# A minibinder for a xylose isomerase-like TIM barrel

The binder covers a broad surface of its target, a xylose isomerase-like TIM barrel domain-containing protein from uncultured Aquimarina sp. This surface includes two exposed strand edges, neighbouring helices and the N-terminal loop. All structures and binding effects here, however plausible, are computed rather than measured.

Target sequence: MSFNNNYFEGLSQEKSVQKGAAMVDYISLYAKSIGCDVALYNHSGWFGNPYNQIEIIKLLPQHNLQVVYNFHHSHKYIDDFSQLARDISPYLTAVNLNGVSDGGPKIMTIGEGENEKLMIEILLENGYKGPWGILGHVEDKDVKNVLERNLLGLESLE

Starting binder, 79 residues: GKTYEVTLEREPSRRGEPIKYPVKSYIDGRFQERMMGMTLEQARRYMAMVRINTAFMAAAPEEDKPFLRQIILLPKHPN

Co-folded model of the target and the binder:
Amino acid sequence: MSFNNNYFEGLSQEKSVQKGAAMVDYISLYAKSIGCDVALYNHSGWFGNPYNQIEIIKLLPQHNLQVVYNFHHSHKYIDDFSQLARDISPYLTAVNLNGVSDGGPKIMTIGEGENEKLMIEILLENGYKGPWGILGHVEDKDVKNVLERNLLGLESLE
Amino acid sequence: GKTYEVTLEREPSRRGEPIKYPVKSYIDGRFQERMMGMTLEQARRYMAMVRINTAFMAAAPEEDKPFLRQIILLPKHPN
Repeated sequence: MSFNNNYFEGLSQEKSVQKGAAMVDYISLYAKSIGCDVALYNHSGWFGNPYNQIEIIKLLPQHNLQVVYNFHHSHKYIDDFSQLARDISPYLTAVNLNGVSDGGPKIMTIGEGENEKLMIEILLENGYKGPWGILGHVEDKDVKNVLERNLLGLESLE
Repeated sequence: GKTYEVTLEREPSRRGEPIKYPVKSYIDGRFQERMMGMTLEQARRYMAMVRINTAFMAAAPEEDKPFLRQIILLPKHPN
């Protein structure tokens, strides 16, 4: 799950954690009633910060909260990705791939960025075994070729 | 209303490796996501996830939608 970026606007860290945990708890109780767990998603904003997500997860040990990590929201964590990967590995349930370069476009084809190979290797070293996703993006007008290019790029990283 | 489709795939058998079952998802024929590296059970859970998350967002009260950008419900069982 993720929130609109303004949901935590104007709140202290403590109040943001309290508000986020209360809403995540509410959604998790609903999810439980239909046989589901909940995953937190690293979209932009306060809630998209994985360390804020981990703080909420630790406040809600009664829920099996998971993390979905998306590379196109990862640019500010490139320099510290080894530490981030260690910290999220216990909760990581899915990873969405794209090419990533420091200061580069939000979304690059896999294999054309500077950092995605090392980021994938670090996740594997921390015990992540998949699943892996390739997203179609609204900005891409040739969606079929987007998937094919990313699959070829992924193979090129072997 | 939008039409959601999921396509279950089976990767070719590779020596000494478990068989993997990717899933592609589409909205109105437009590719959304290919999830890879899954066992059959994981792929069935992922397909159930797409169905449940789509149904939740369609049925959610309008007052709940303005603060939620996305929902990710992970079914424990494929059906």

Each variant mutates the baseline, the best binder so far, and is compared with it.

## The N-terminal patch and flanking strands

Q: Is predicted binding diminished in the Gly37Val + Phe67Tyr + Ile72Thr variant?

A: Yes, greatly, and no reliable complex emerges. In the baseline, binder Phe67 rests against target Phe3, Tyr7 and Met23, and binder Ile72 against target Ala39, Tyr41 and Val68. Hydroxyl groups may suit these greasy sites poorly, though replacing the binder's peripheral Gly37 could also matter.

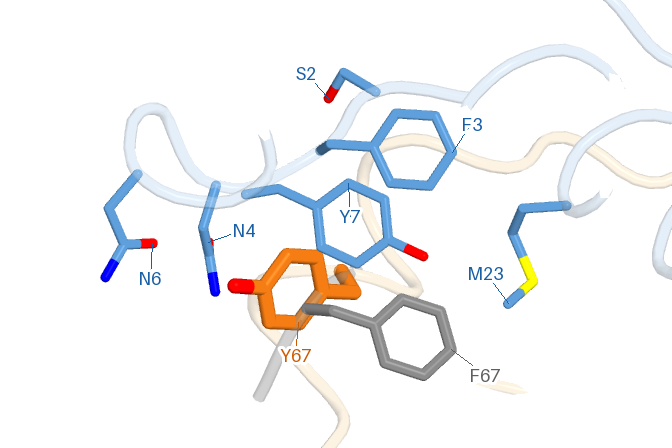
Phe67Tyr, laid onto the earlier pose, near target Phe3, Tyr7 and Met23, with the old side chain gray, the new orange and target residues blue. Here and below, any dashes link polar atoms that lie close in one sampled model; the text follows the consensus of the predictions, so the two can differ.

Q: If the binder carried Phe31Arg + Phe67Arg, would its modelled binding get stronger?

A: No, it would weaken sharply, leaving the pose uncertain. Binder Phe31 normally lies against target Gly136, Val143 and Leu147. Both mutations put charge on nonpolar surfaces, a likely cost.

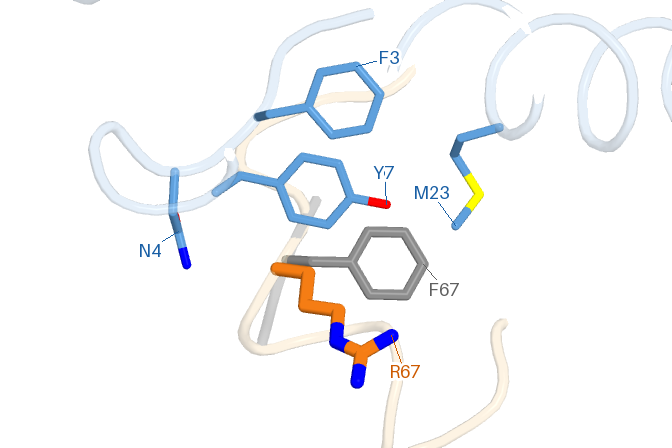
Phe67Arg near target Phe3, Tyr7 and Met23.

Q: What happens to predicted affinity when Phe31Leu + Phe56Met + Pro75Gln is introduced?

A: It falls steeply, again without a dependable pose. The binder gives up two aromatic rings, including Phe56 against target Tyr30, and a rigid proline against target Cys36. Any of these could be responsible.

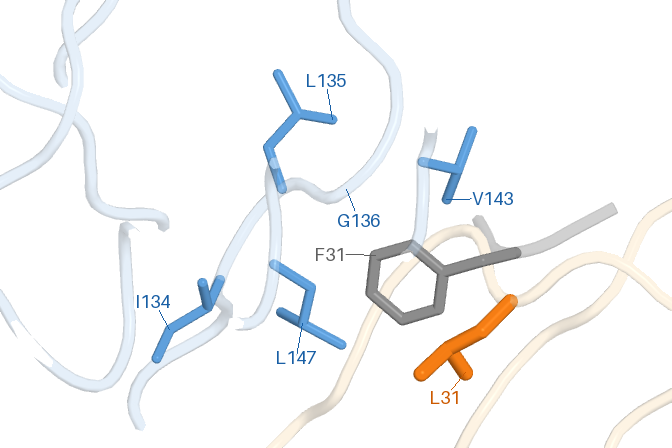
Phe31Leu near target Gly136, Val143 and Leu147.

## The strand edge around target Ile134

Q: True or false: the Glu33Asn + Leu73Gly variant is predicted to bind less tightly than the baseline.

A: True, far less tightly. Binder Glu33 lies against target Leu135, and binder Leu73 against target Cys36; their shorter replacements only graze the surface. Glycine may also loosen the binder's fourth strand.

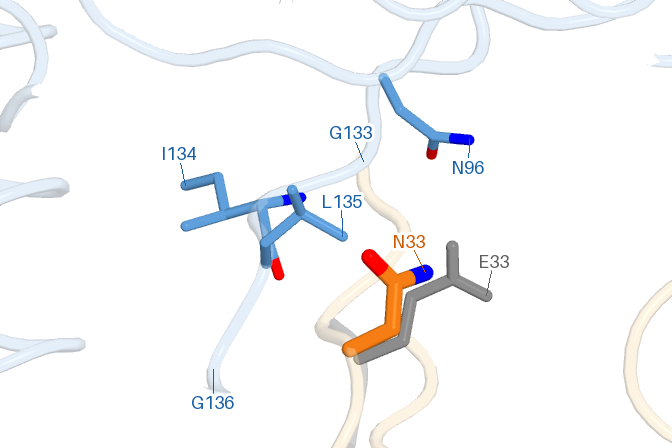
Glu33Asn near target Asn96 and Leu135.

Q: Would Lys24Trp + Met35Thr be a predicted gain or loss for binding?

A: A large loss. Binder Met35 spans target Pro131, Trp132 and Gly133, which threonine scarcely reaches. The tryptophan settles on target Leu147, but binder Phe31 loses that contact. Lost packing at either site could contribute.

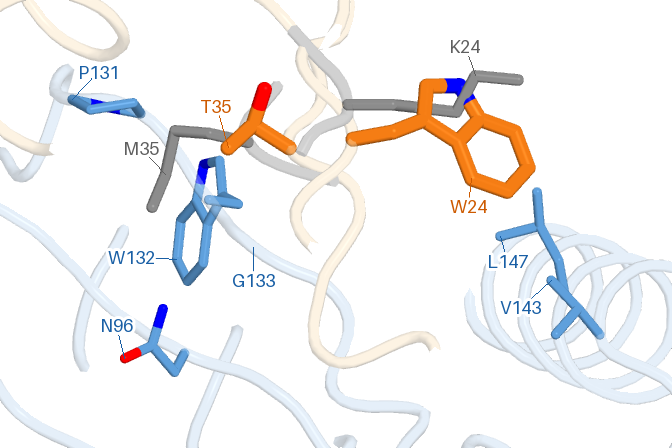
Met35Thr and Lys24Trp near target Pro131, Trp132 and Leu147.

Q: Is computed binding diminished in the Arg34Leu + Gln70Asn variant?

A: No, it is essentially undiminished. Leucine keeps arginine's backbone hydrogen bond to target Ile134 and its packing on target Leu147 and Leu151, suggesting the charge is dispensable. Binder Asn70 stays against target Tyr41, while its backbone bond moves from target Ser2 to Met1. The baseline stands.

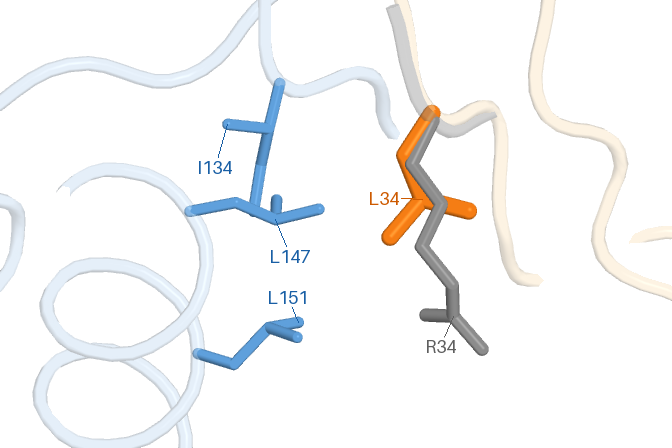
Arg34Leu near target Ile134, Leu147 and Leu151.

## Around the binder's second helix

Q: If the binder carried Glu33Gln + Pro66Asp + Gln70Asn, would its predicted binding get stronger?

A: Yes, and this becomes the baseline. Binder Asn70 now pairs backbones with target Tyr41, hydrogen-bonds to the backbone of target His43 and Ser44, and touches target Phe47. Binder Gln33 adds a hydrogen bond to target Asn96, while binder Asp66 loses proline's backbone bond to target Asn4. Asparagine adopts no such arrangement in the previous variant, so the combination may matter.

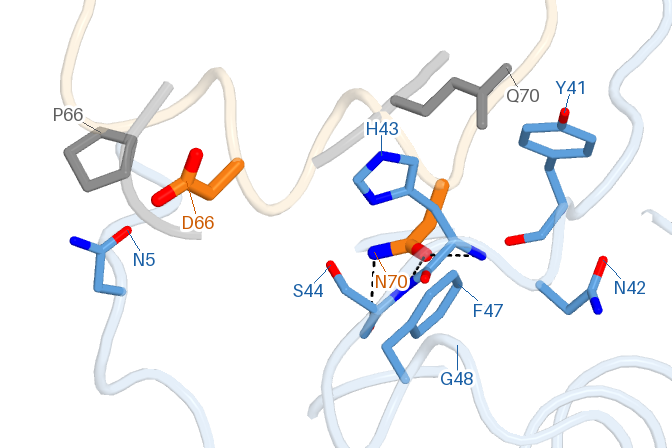
Gln70Asn and Pro66Asp, with the old binder laid onto the new pose, near target Asn5, Tyr41, His43 and Ser44.

Q: What happens to modelled affinity with Gln33Met + Asn70Val + Ile71Tyr?

A: It drops a long way. Methionine keeps its packing but loses the hydrogen bond to target Asn96, and valine loses those to target Tyr41, His43 and Ser44. Binder Ile71 fits against target Ile27 and Phe47, whereas tyrosine makes only glancing contact. Both polar and nonpolar fit appear to suffer.

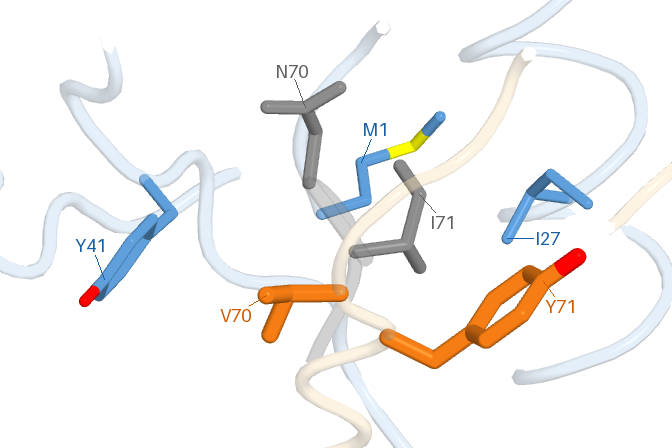
Asn70Val and Ile71Tyr, with the old binder laid onto the new pose, near target Met1, Ile27 and Tyr41.

Q: True or false: the Phe67Val + Pro75Ile variant is expected to bind less tightly than the baseline.

A: True, by a wide margin. Binder Phe67 now touches target Phe3, Tyr7, Phe8, Met23 and Phe47; valine misses Phe8 and Phe47, probably because it is too short. Isoleucine also loses proline's close contact with target Cys36.

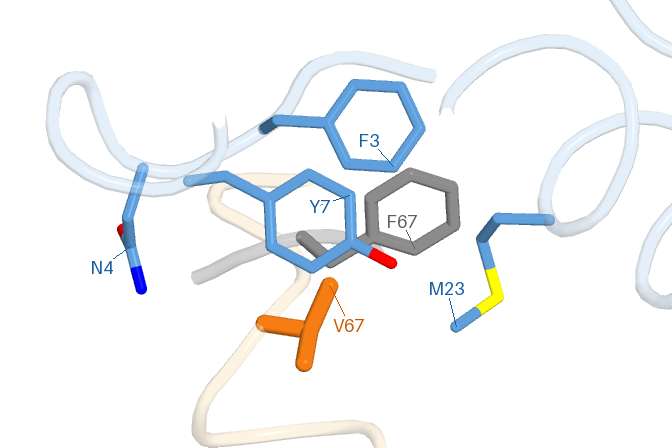
Phe67Val, with the old binder laid onto the new pose, near target Phe3, Tyr7 and Met23.

Q: Would Pro22Ala + Phe67Leu be a computed gain or loss?

A: A gain, and both mutations enter the baseline. Leucine reaches the same hydrophobic cluster as phenylalanine, and binder position 22 has no lasting target contact either way. Elsewhere, binder Arg30 gains target His137 and Val143, and binder Phe31 gains target Ile134. The mutated residues' own contacts do not explain the improvement.

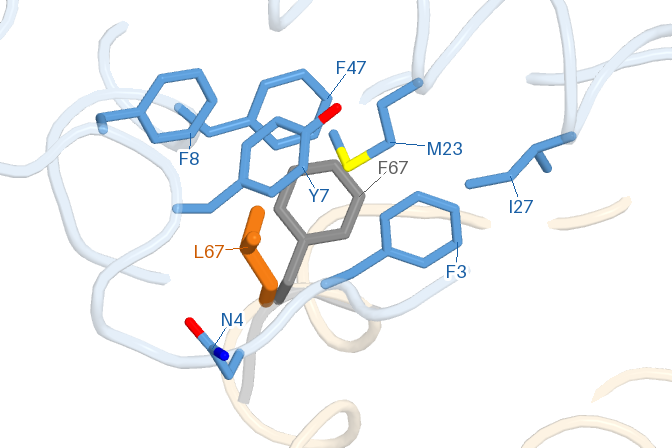
Phe67Leu among target Phe3, Tyr7, Phe8, Met23 and Phe47.

## Side chains on the paired strands

Q: Is predicted binding diminished in the Arg34Phe + Met36Phe variant?

A: Yes, severely. The backbone bonds to target Ile134 and Trp132 survive, and the rings add contacts, including target Leu151 and Leu154. However, binder Glu63 and Asp64 lose target Asn4 and Ser2, respectively. The added bulk may shift how the binder sits.

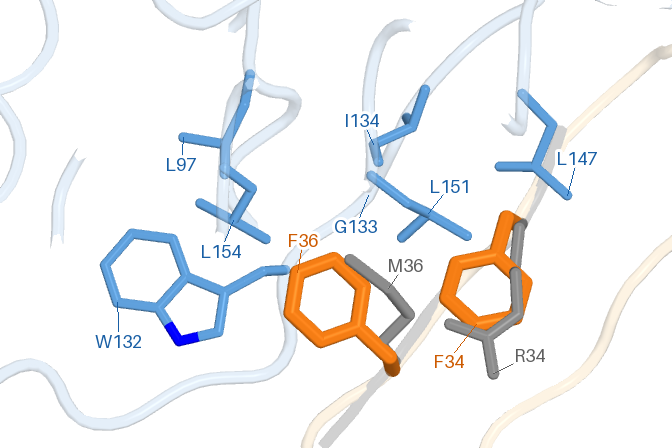
Met36Phe and Arg34Phe near target Trp132, Ile134, Leu151 and Leu154.

Q: If the binder carried Glu63Gln + Ile72Trp, would its modelled binding get stronger?

A: No, it would weaken instead. Tryptophan keeps isoleucine's contacts and adds packing on target Ala39 and Ala94. But binder position 63 lets go of target Asn4, and binder Asp64 of target Ser2, which may outweigh the extra packing.

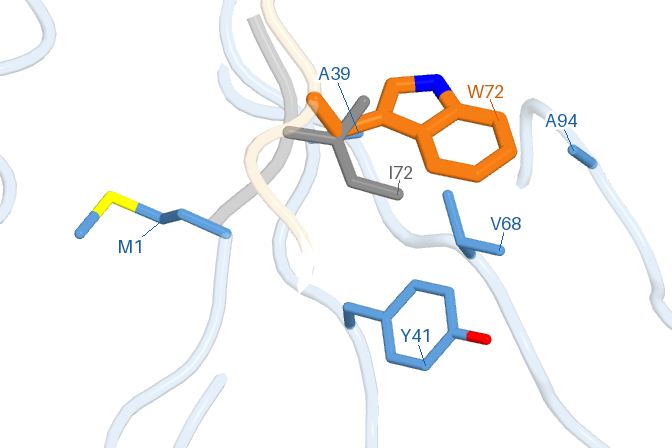
Ile72Trp near target Ala39, Tyr41, Val68 and Ala94.

## The loops and rim of the interface

Q: What happens to predicted affinity with Arg30Glu + Asp64Thr?

A: It holds steady. Binder Arg30's hydrogen bonds to the backbone of target His137, Val138 and Asp140 vanish, as do binder Asp64's to target Ser2 and Phe3. New backbone bonds to target Asn5 may compensate. Losing the Ser2 bond therefore seems insufficient to explain the previous two results.

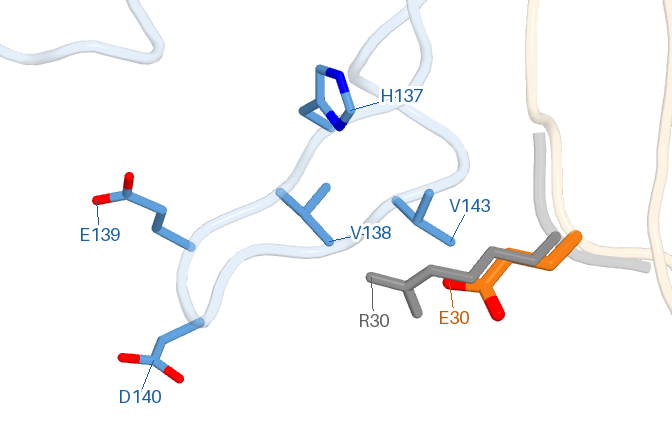
Arg30Glu near target His137, Val138, Asp140 and Val143.

Q: True or false: the Arg30Trp + Leu74Gln variant is predicted to bind less tightly than the baseline.

A: False; binding is roughly equal. Tryptophan keeps only the packing on target Val143. Glutamine touches less than leucine but preserves the backbone bond to target Asp37, perhaps this position's main contribution.

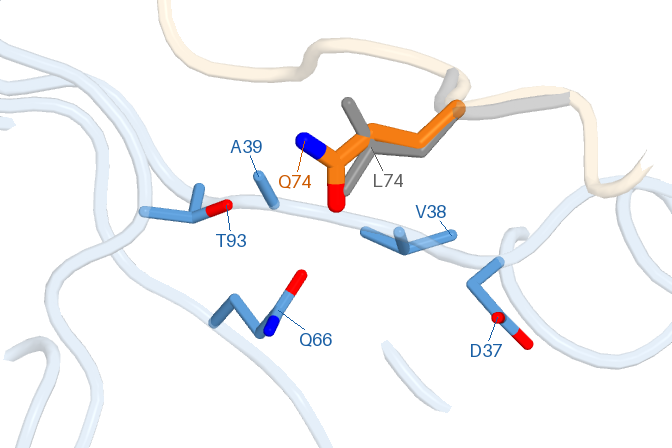
Leu74Gln near target Asp37, Val38, Ala39 and Gln66.

Q: Would Gln33Glu + Leu67Phe be a modelled gain or loss?

A: Neither one. Glutamate loses the hydrogen bond to target Asn96, while phenylalanine covers much the same cluster as leucine. Both restore starting residues, casting doubt on Gln33 or Leu67 as the source of the earlier gains.

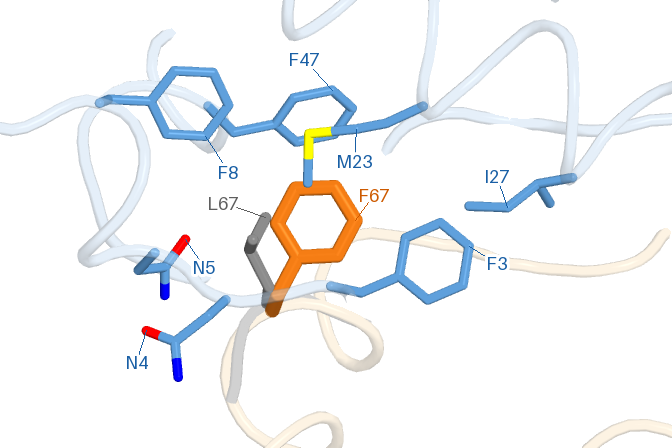
Leu67Phe near target Phe3, Phe8, Met23 and Phe47.

Q: Is computed binding diminished in the Arg30Phe + Glu63Asn variant?

A: No, it is about the same. Phenylalanine rests on target Val143 without arginine's hydrogen bonds, and asparagine only brushes target Asn4, which glutamate contacts closely. Both binder positions appear tolerant.

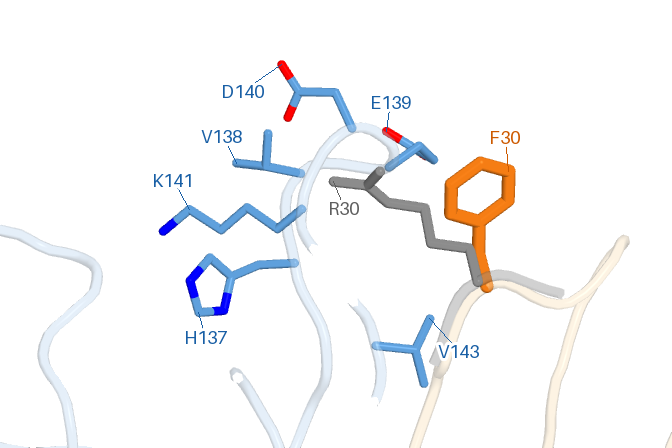
Arg30Phe near target His137, Asp140 and Val143.

Q: If the binder carried Arg69Ala + Ile72Val, would its predicted binding get stronger?

A: No, it would stay about the same. Alanine, like arginine, touches target His43. Valine loses target Val68 but packs against target Ala39 and Tyr41 and keeps the backbone pairing, so a smaller aliphatic side chain seems sufficient.

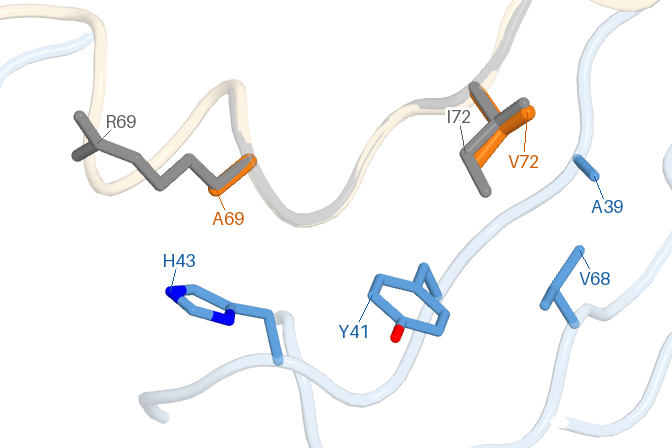
Ile72Val and Arg69Ala near target Ala39, Tyr41, His43 and Val68.

## What the target wants from a binder

The best design carries Pro22Ala + Glu33Gln + Pro66Asp + Phe67Leu + Gln70Asn. It is predicted to bind far better than the starting binder, with a confidently modelled interface.

Final sequence: GKTYEVTLEREPSRRGEPIKYAVKSYIDGRFQQRMMGMTLEQARRYMAMVRINTAFMAAAPEEDKDLLRNIILLPKHPN

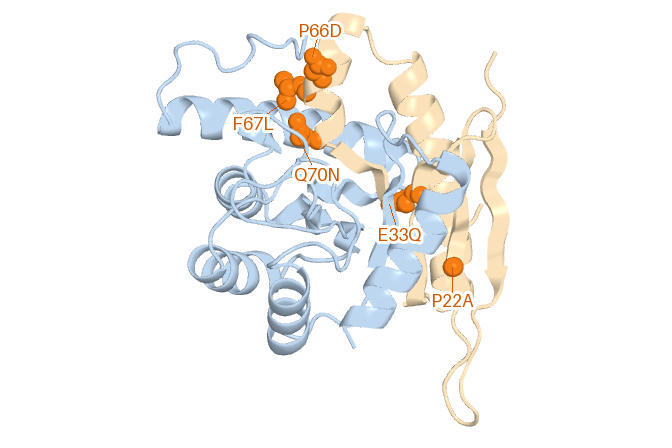
The final complex, with the target pale blue, the binder pale orange and side chains that differ from the start as orange spheres.

The predictions favor pairing with both strand edges: binder positions 32, 34 and 36 with target Gly136, Ile134 and Trp132, and binder positions 70, 72, 74 and 76 with target Tyr41, Ala39, Asp37 and Gly35.

Around that framework, they favor leucine or phenylalanine at binder position 67, aliphatic residues at 71 and 72, and asparagine at 70 for the backbone of target His43 and Ser44. Binder Phe31, Met35, Leu73 and Pro75 appear worth keeping, while positions 30, 69 and 74 tolerate very different side chains.

Since every variant combines mutations, individual roles remain inferences. With that caution, the predictions favor avoiding charged or polar groups at the binder's hydrophobic anchors, shortened side chains at 35, 67 or 73, and bulky aromatics at 34, 36, 71 or 72.